Researcher: The target is a YpoC family protein from Evansella.

Target sequence: MDRRIVSVPPDFHLEPFYKAGDTAELKEDLHSIKEIWQNGHFLSDIAFIYNKNGPLFTPWDNSEEVSKLAYGLWREEGRPQLEDLFKVRNKTEARPLIIMYTAIYIQVMHWVNRQPVKSLQGVTETVSAFQYAPLNVSDRLQYIISSPNQFHAFITLNELYIESGKKWAVFLMKNK

Starting binder sequence: LKGKRVNVPPEPREFYEDVFRLMAREFGLDLDDPADQERIAELAVEAFGPLDEILTTAEDFFA

Folding the sequences together gives this model.
């Protein structure tokens, strides 16, 4: 495929992730989910929309490994980085990290159910419907999305990752 | 288990204790049955790797 920059589909127009007129860069040479996550929000899911006829990286087909990588990335990099940023009251640098890790969280909630994210419209309700959803996840995600620079948004996101990291592992083992 | 530990930081013991309770509930296992205790530990090792923290937590939790 020769597509590198695409229009973000309307289904993915949800601030703070994307708005109308935004583009995303689809890179075919990425071999690491970590690299993909660092290059933009929901890229694997968006790429699936634009390139269904070619070989695709489909992380929802490897959900056990990918969910472990997401939790590990949060524990070893995201959480310590955000702790340090809030210690010095740097909300400006914290905001993009909270947004990125929230996008990853939404992706993995779908991918554990063996499906891509198809739309961000009503996404907090969609996430709450998964069998492994944390208690009150719809309200908790809505808060993080609306206030992604707040310390309490970071605390809420950390609670979601800790609870979900356990539930993803158990669900995937039961439903192999 | 044997061999050199690659340094992957473990979670707090409470994390793995919660995993054991969740596995018991989801797989229909009895936390007080020795065979089921062994099964839970095996599942936890499969999910998170053979970390010393998992094994020692299981020994203490099921003692």
């Amino acid at each position: 495929m020769d597509r590198r920059i695409v229009s973000v589909p309307p289904d993915f127009h949800l601030e703070p992730f994307y708005k109308a007129g935004d583009t995303a860069e689809l890179k075919e040479d990425l071999h690491s989910i970590k690299e993909i996550w660092q290059n933009g929000h929901f890229l694997s899911d968006i790429a699936f929309i634009y390139n269904k006829n070619g070989p695709l990286f489909t992380p929802w087909d490897n959900s056990e490994e990918v969910s472990k990588l997401a939790y590990g990335l949060w524990r070893e990099e995201g959480r310590p980085q955000l702790e340090d940023l809030f210690k010095v009251r740097n909300k400006t640098e914290a905001r993009p990290l909270i947004i990125m890790y929230t996008a990853i969280y939404i992706q993995v909630m779908h991918w554990v159910n063996r499906q891509p994210v198809k739309s961000l419209q009503g996404v907090t309700e969609t996430v709450s419907a998964f069998q492994y959803a944390p208690l009150n996840v719809s309200d908790r995600l809505q808060y993080i999305i609306s206030s992604p620079n707040q310390f309490h948004a970071f605390i809420t996101l950390n609670e979601l990752y800790i609870e979900s990291g356990k539930k993803w592992a158990v669900f995937l083992m039961k439903n192999k | 288990l044997k061999g050199k530990r690659v340094n992957v930081p473990p979670e707090p013991r409470e994390f793995y204790e919660d995993v054991f309770r969740l596995m018991a509930r989801e797989f229909g296992l009895d936390l007080d049955d020795p065979a089921d205790q062994e099964r839970i530990a095996e599942l936890a090792v499969e999910a998170f790797g053979p970390l010393d923290e998992i094994l020692t937590t299981a020994e203490d939790f099921f003692a």

Modeller: All structures and binding effects here are computed predictions, not measurements.

Researcher: The first round puts aspartate in place of binder Glu11, which touches target Tyr71 and Arg75, and lysine in place of Ala47, which makes a backbone hydrogen bond with target Lys68. Is predicted binding poorer?

Modeller: Yes, far poorer, with no reliable placement of the binder. Aspartate may fall short of Arg75, or lysine may repel Lys68. We keep the starting design.

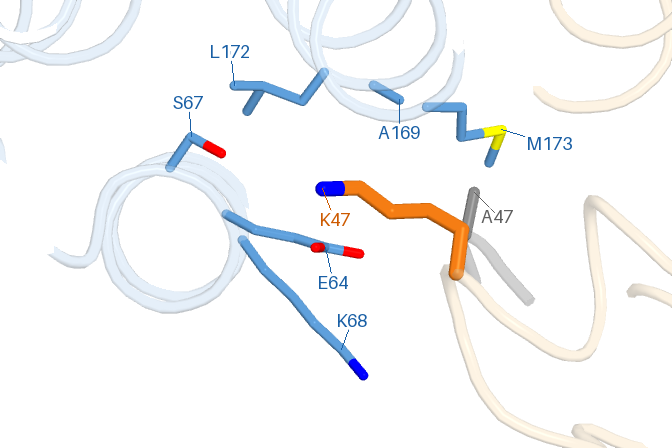
Lysine replacing Ala47 near target Lys68 and Met173, with old side chains gray, new ones orange and target residues blue. Each close-up shows one of several predicted models, with close polar atoms joined by dashes; the text goes by what most predictions agree on, which may be fewer bonds.

Researcher: Does arginine in place of Glu11, the salt-bridge partner of target Arg75, improve, impair or maintain binding?

Modeller: It likely impairs it severely, again leaving no dependable pose. Reversing the charge beside Arg75 probably turns attraction into repulsion.

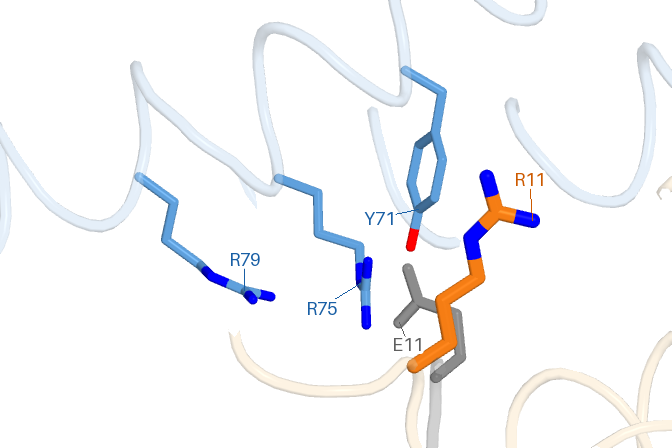
Arginine replacing Glu11, with target Tyr71, Arg75 and Arg79.

Researcher: Take glutamate in place of Pro12 and phenylalanine in place of loop residue Pro50. Neither proline touches the target consistently. Stronger or weaker?

Modeller: Stronger, as predicted here, making this the best design so far. Glu12 forms salt bridges with target Arg75 and Arg79, while Phe50 lies against Tyr71, Arg75 and Glu76. The binder shifts, Glu11 loses contacts, and Tyr16 gains a hydrogen bond to Arg75. Charge pairing and added packing could both contribute.

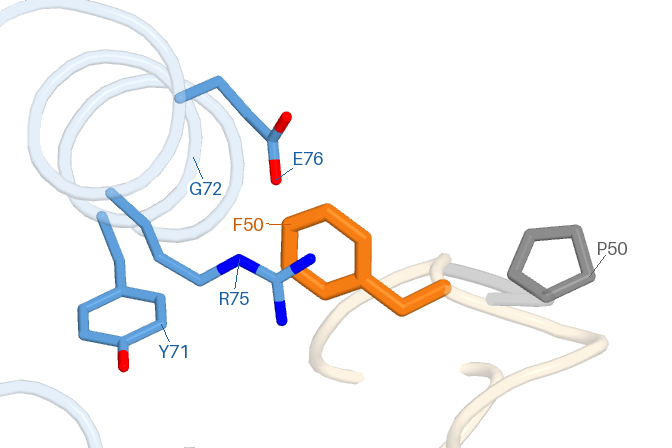
Phenylalanine replacing Pro50, with the designs overlaid near target Tyr71, Arg75 and Glu76.

Researcher: Binder Tyr16 hydrogen-bonds to target Arg75, and Glu53 forms a salt bridge with it. Do aspartate in place of Tyr16 and tyrosine in place of Glu53 compromise binding?

Modeller: Yes, predicted binding suffers. Asp16 finds no lasting partner and Tyr53 only grazes Arg75. Either lost interaction could be responsible.

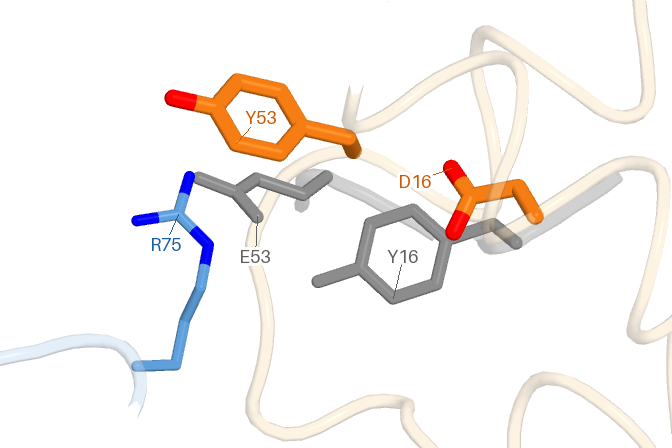
Tyrosine replacing Glu53 and aspartate replacing Tyr16, with target Arg75.

Researcher: Binder Glu46 touches target Met173, bridges to Lys176 and makes a backbone hydrogen bond with Lys68. With lysine in place of Glu46, do we lose affinity?

Modeller: Yes, predicted affinity falls. Lys46 retains only the Met173 contact. A positive charge probably suits these neighboring lysines poorly.

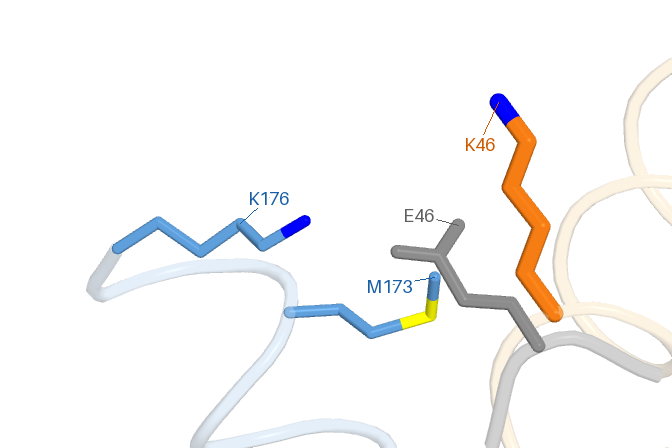
Lysine replacing Glu46, with target Met173 and Lys176.

Researcher: Binder Phe15 rests against target Tyr71, Ile162 and Lys166. With tyrosine in place of Phe15, does the variant bind less well than the best design so far?

Modeller: Yes, less well in the prediction. Tyr15 touches the same residues, so its contacts don't explain the loss. The added hydroxyl may be costly to bury.

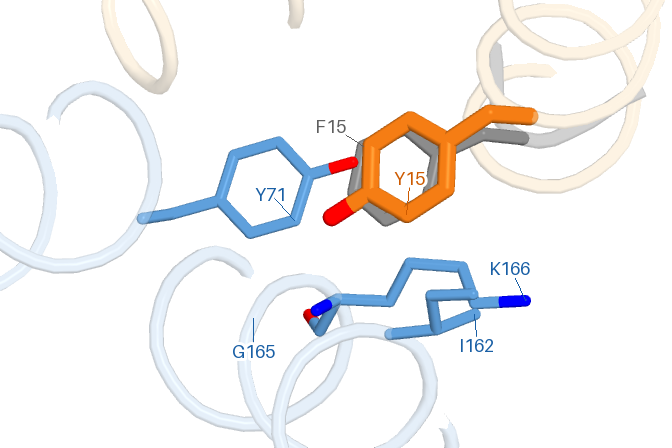
Tyrosine replacing Phe15, with target Tyr71, Ile162 and Lys166.

Researcher: Consider aspartate in place of Glu12, which pairs with target Arg75 and Arg79, and leucine in place of that same Phe15. What is your estimate?

Modeller: Binding is likely much impaired, and the binder has no convincing pose. The shorter acid may miss the arginines, or leucine may underfill the ring's space.

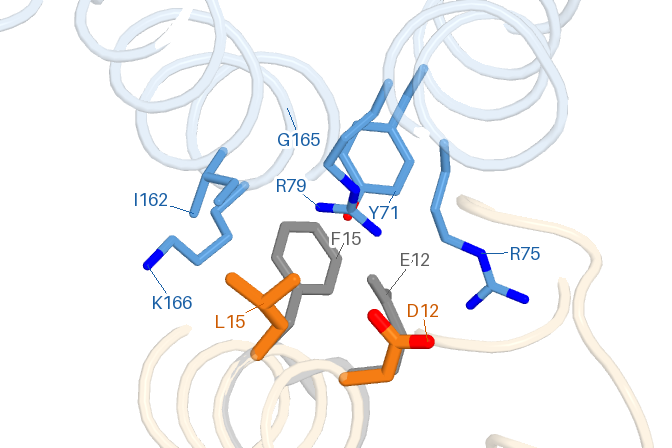
Leucine replacing Phe15 and aspartate replacing Glu12, overlaid on the earlier pose near target Tyr71, Arg75 and Arg79.

Researcher: Binder Phe50 contacts target Tyr71, Arg75 and Glu76. Is binding stronger or weaker with methionine in place of Phe50?

Modeller: Weaker, by prediction. Met50 merely brushes Arg75. A flat ring probably covers this patch better than a flexible chain does.

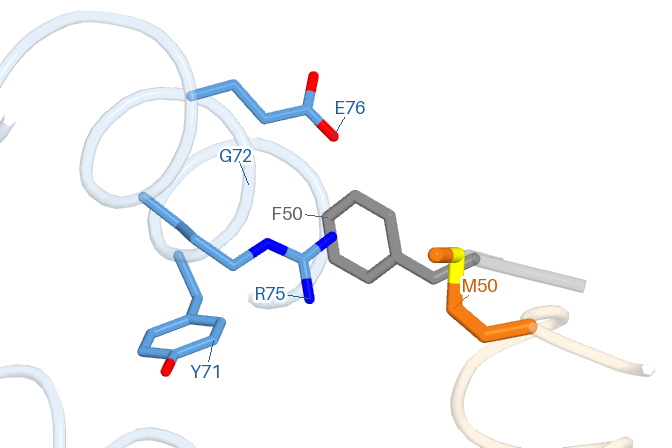
Methionine replacing Phe50, with target Tyr71, Arg75 and Glu76.

Researcher: Binder Asp18 bridges to target Lys166, and Phe48 touches Tyr71, Gly165 and Ala169. Tell me if glutamine in place of Asp18 and tryptophan in place of Phe48 compromise binding.

Modeller: They do, with a large predicted loss. Gln18 trades the salt bridge for a hydrogen bond, and Trp48 adds contact with Lys166. The missing charge or the extra bulk could be the cause.

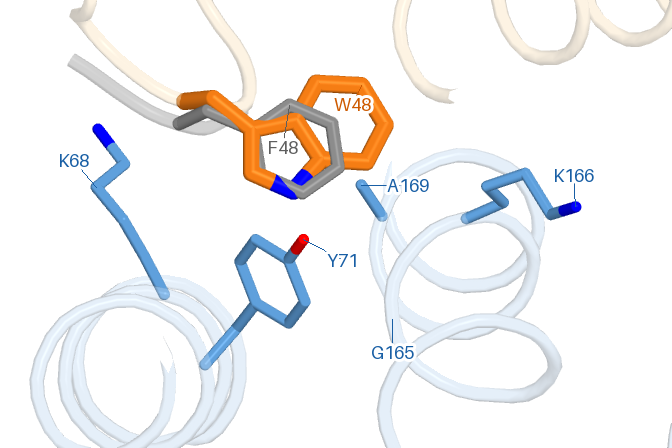
Tryptophan replacing Phe48, with target Tyr71, Gly165, Lys166 and Ala169.

Researcher: Combine lysine in place of Glu46 with histidine in place of Glu53. Those glutamates pair with target Lys176 and Arg75, respectively. Do we lose affinity?

Modeller: Yes, computed affinity drops. Lys46 sits near the like charge of Lys176, and His53 makes no persistent contact. Lysine already hurts alone, so histidine's share is unclear.

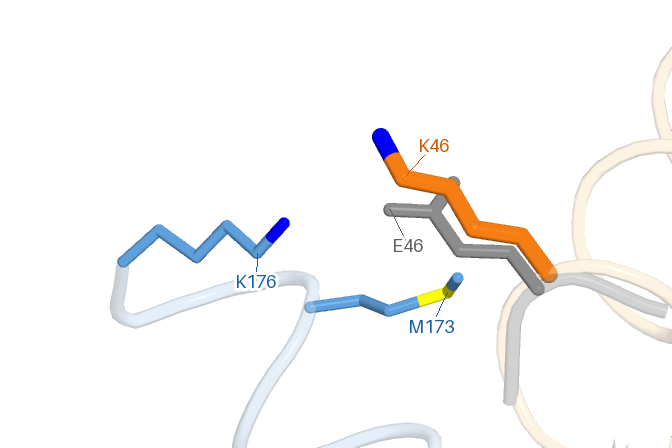
Lysine replacing Glu46, with target Met173 and Lys176.

Researcher: Next is methionine in place of Phe48, the ring against target Tyr71, Gly165 and Ala169. Does it bind less well?

Modeller: No, it is predicted to bind better and becomes the best design so far. Met48 keeps Tyr71 and Ala169. Binder Phe15 now reaches target Gly165, Met23 reaches Met173, and Ala47 reaches Ala169. Methionine's flexibility may let its neighbors settle closer.

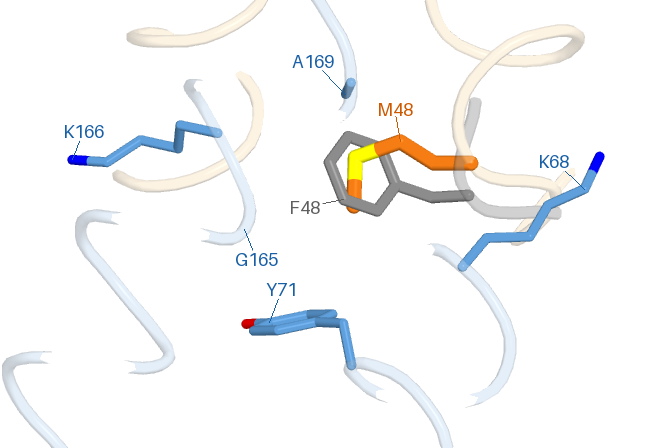
Methionine replacing Phe48, with target Tyr71, Gly165 and Ala169.

Researcher: Binder Ala47 now lies against target Ala169 and Met173. Does phenylalanine in place of Ala47 improve, impair or maintain binding?

Modeller: It likely impairs it greatly. The binder adopts a different pose, with Phe47 on target Val170 and Met173. The original arrangement probably lacks room for a ring.

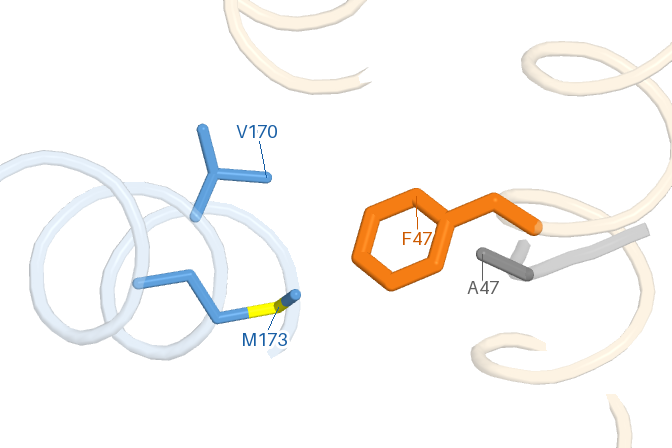
Phenylalanine replacing Ala47, with the designs overlaid near target Val170 and Met173.

Researcher: Binder Leu43 only skims target Met173. With arginine in place of Leu43, stronger or weaker?

Modeller: Weaker, according to the prediction. Arg43 hardly touches Met173 either, while binder Glu53 loses its bridge to target Arg75. Added positive charge may be unwelcome near this lysine-rich surface.

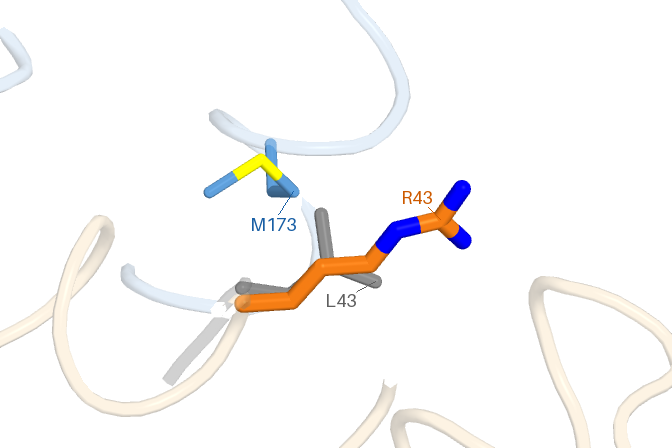
Arginine replacing Leu43, with target Met173.

Researcher: Does glycine in place of Met48, which contacts target Tyr71 and Ala169, compromise binding?

Modeller: Yes, modelled binding declines. Gly48 just grazes target Lys68. Removing the side chain probably leaves a gap and may loosen the binder's helix.

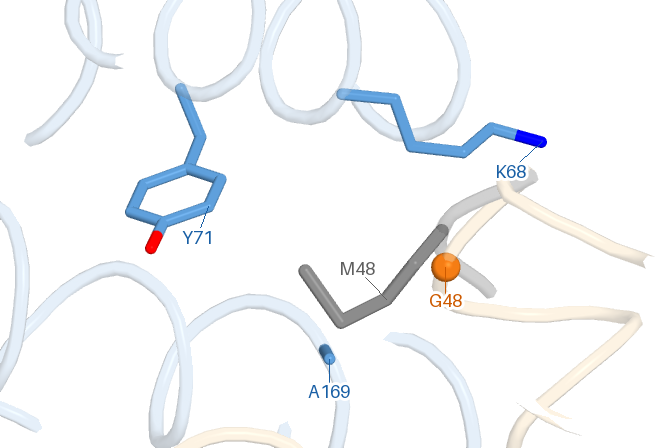
Glycine replacing Met48, with target Lys68, Tyr71 and Ala169.

Researcher: Binder Asp18 and Val19 both touch target Lys166, the aspartate through a salt bridge. With glutamate in place of Asp18 and alanine in place of Val19, do we lose affinity?

Modeller: Yes, expected affinity falls. Glu18 touches Lys166 without the bridge, and Ala19 scarcely reaches it. Altered charge geometry or thinner packing could explain that.

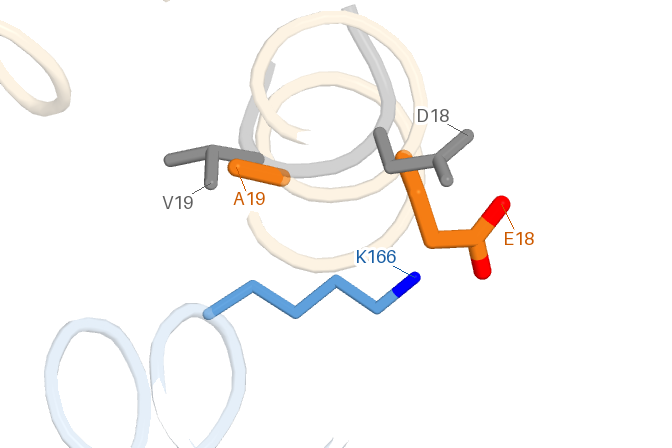
Glutamate replacing Asp18 and alanine replacing Val19, with target Lys166.

Researcher: Take tyrosine in place of Glu53, the partner of target Arg75, on its own. Is binding poorer than for the best design so far?

Modeller: Yes, it is predicted to be poorer. Tyr53 makes only glancing contact with Arg75, suggesting that the salt bridge matters.

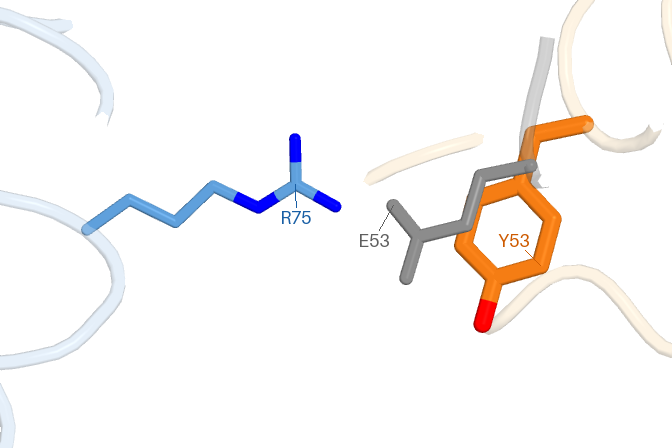
Tyrosine replacing Glu53, with target Arg75.

Researcher: Binder Asp18 pairs with target Lys166, and Leu22 lies on Lys166 and Val170. Estimate the effect of asparagine in place of Asp18 with tryptophan in place of Leu22.

Modeller: Binding is likely far worse, with no trustworthy pose. Asparagine removes a charge and tryptophan may crowd the target helix, but their effects can't be separated.

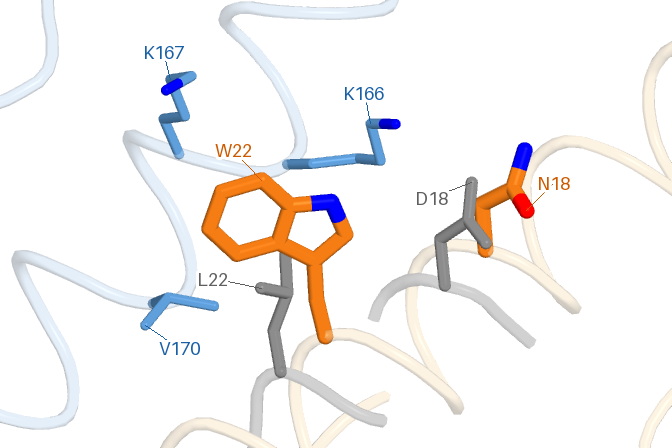
Tryptophan replacing Leu22 and asparagine replacing Asp18, with target Lys166, Lys167 and Val170.

Researcher: Try methionine in place of Leu43, which skims target Met173, and phenylalanine in place of Met48, which touches Tyr71 and Ala169. Stronger or weaker?

Modeller: Predicted binding is stronger, so we carry both forward. Met43 settles against Met173, Phe48 regains Gly165, and binder Glu26 recovers a salt bridge with target Lys174. Methionine's longer reach may help at 43. Since Met48 beat Phe48 earlier, the preference there may depend on its neighbors.

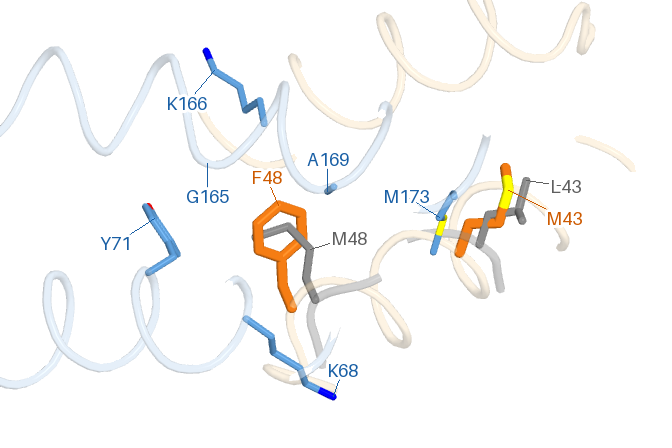
Phenylalanine replacing Met48 and methionine replacing Leu43, with target Tyr71, Gly165, Ala169 and Met173.

Researcher: Binder Met23 touches target Met173. Does phenylalanine in place of Met23 compromise binding?

Modeller: It doesn't; it strengthens predicted binding, and we keep it. Phe23 spans target Ala169, Val170 and Met173, probably covering this nonpolar patch more fully.

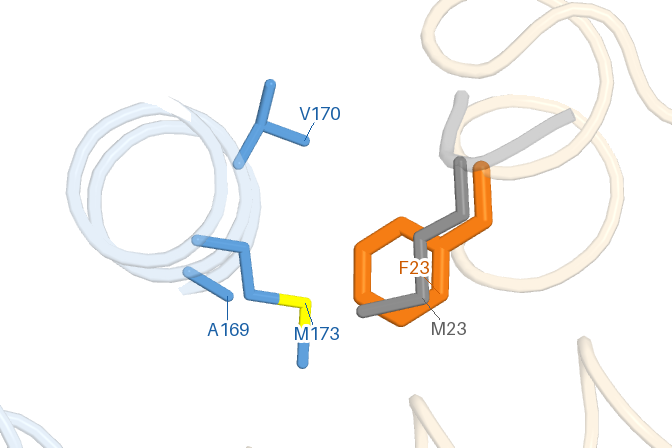
Phenylalanine replacing Met23, with target Ala169, Val170 and Met173.

Researcher: Which design is best overall?

Modeller: That last one, predicted to bind far better than the start, with a confidently modelled interface. It carries Glu12, Phe23, Met43 and Phe50, with position 48 back to phenylalanine.

Final binder sequence: LKGKRVNVPPEEREFYEDVFRLFAREFGLDLDDPADQERIAEMAVEAFGFLDEILTTAEDFFA

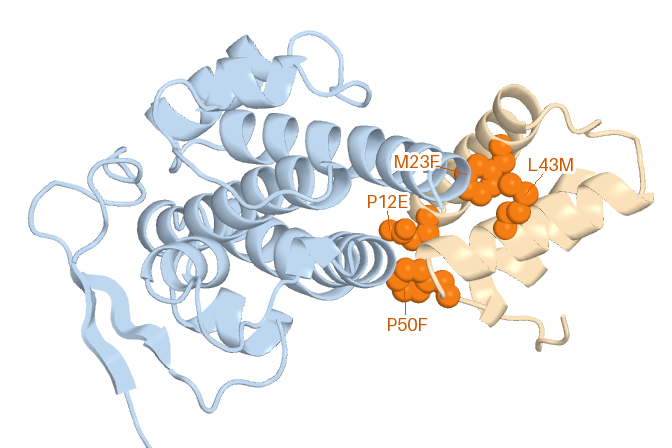
The final complex, with the target pale blue, the binder pale orange and side chains that differ from the start as orange spheres.

Researcher: What does this target want from a binder?

Modeller: The predictions favor nonpolar packing bordered by acidic residues. Binder Phe15 and Phe48 cover the area around target Tyr71, with methionine also suitable at 48. Leu22, Phe23, Phe27 and Met43 cover the stretch from target Lys166 to Lys174, and Phe50 lies against Arg75 and Glu76.

Around them, binder Glu12 pairs with target Arg75 and Arg79, Glu53 with Arg75, Asp18 with Lys166, Glu26 with Lys174, and Glu46 with Lys176. Tyr16 adds a hydrogen bond to Arg75. The evidence is clearest for the acids at 46 and 53, since 12 and 18 change only in pairs and 26 is untested.

The predictions argue against positive charge at binder positions 11, 43 and 46, tyrosine at 15 or 53, a bulky ring at 47, glycine at 48 and methionine at 50.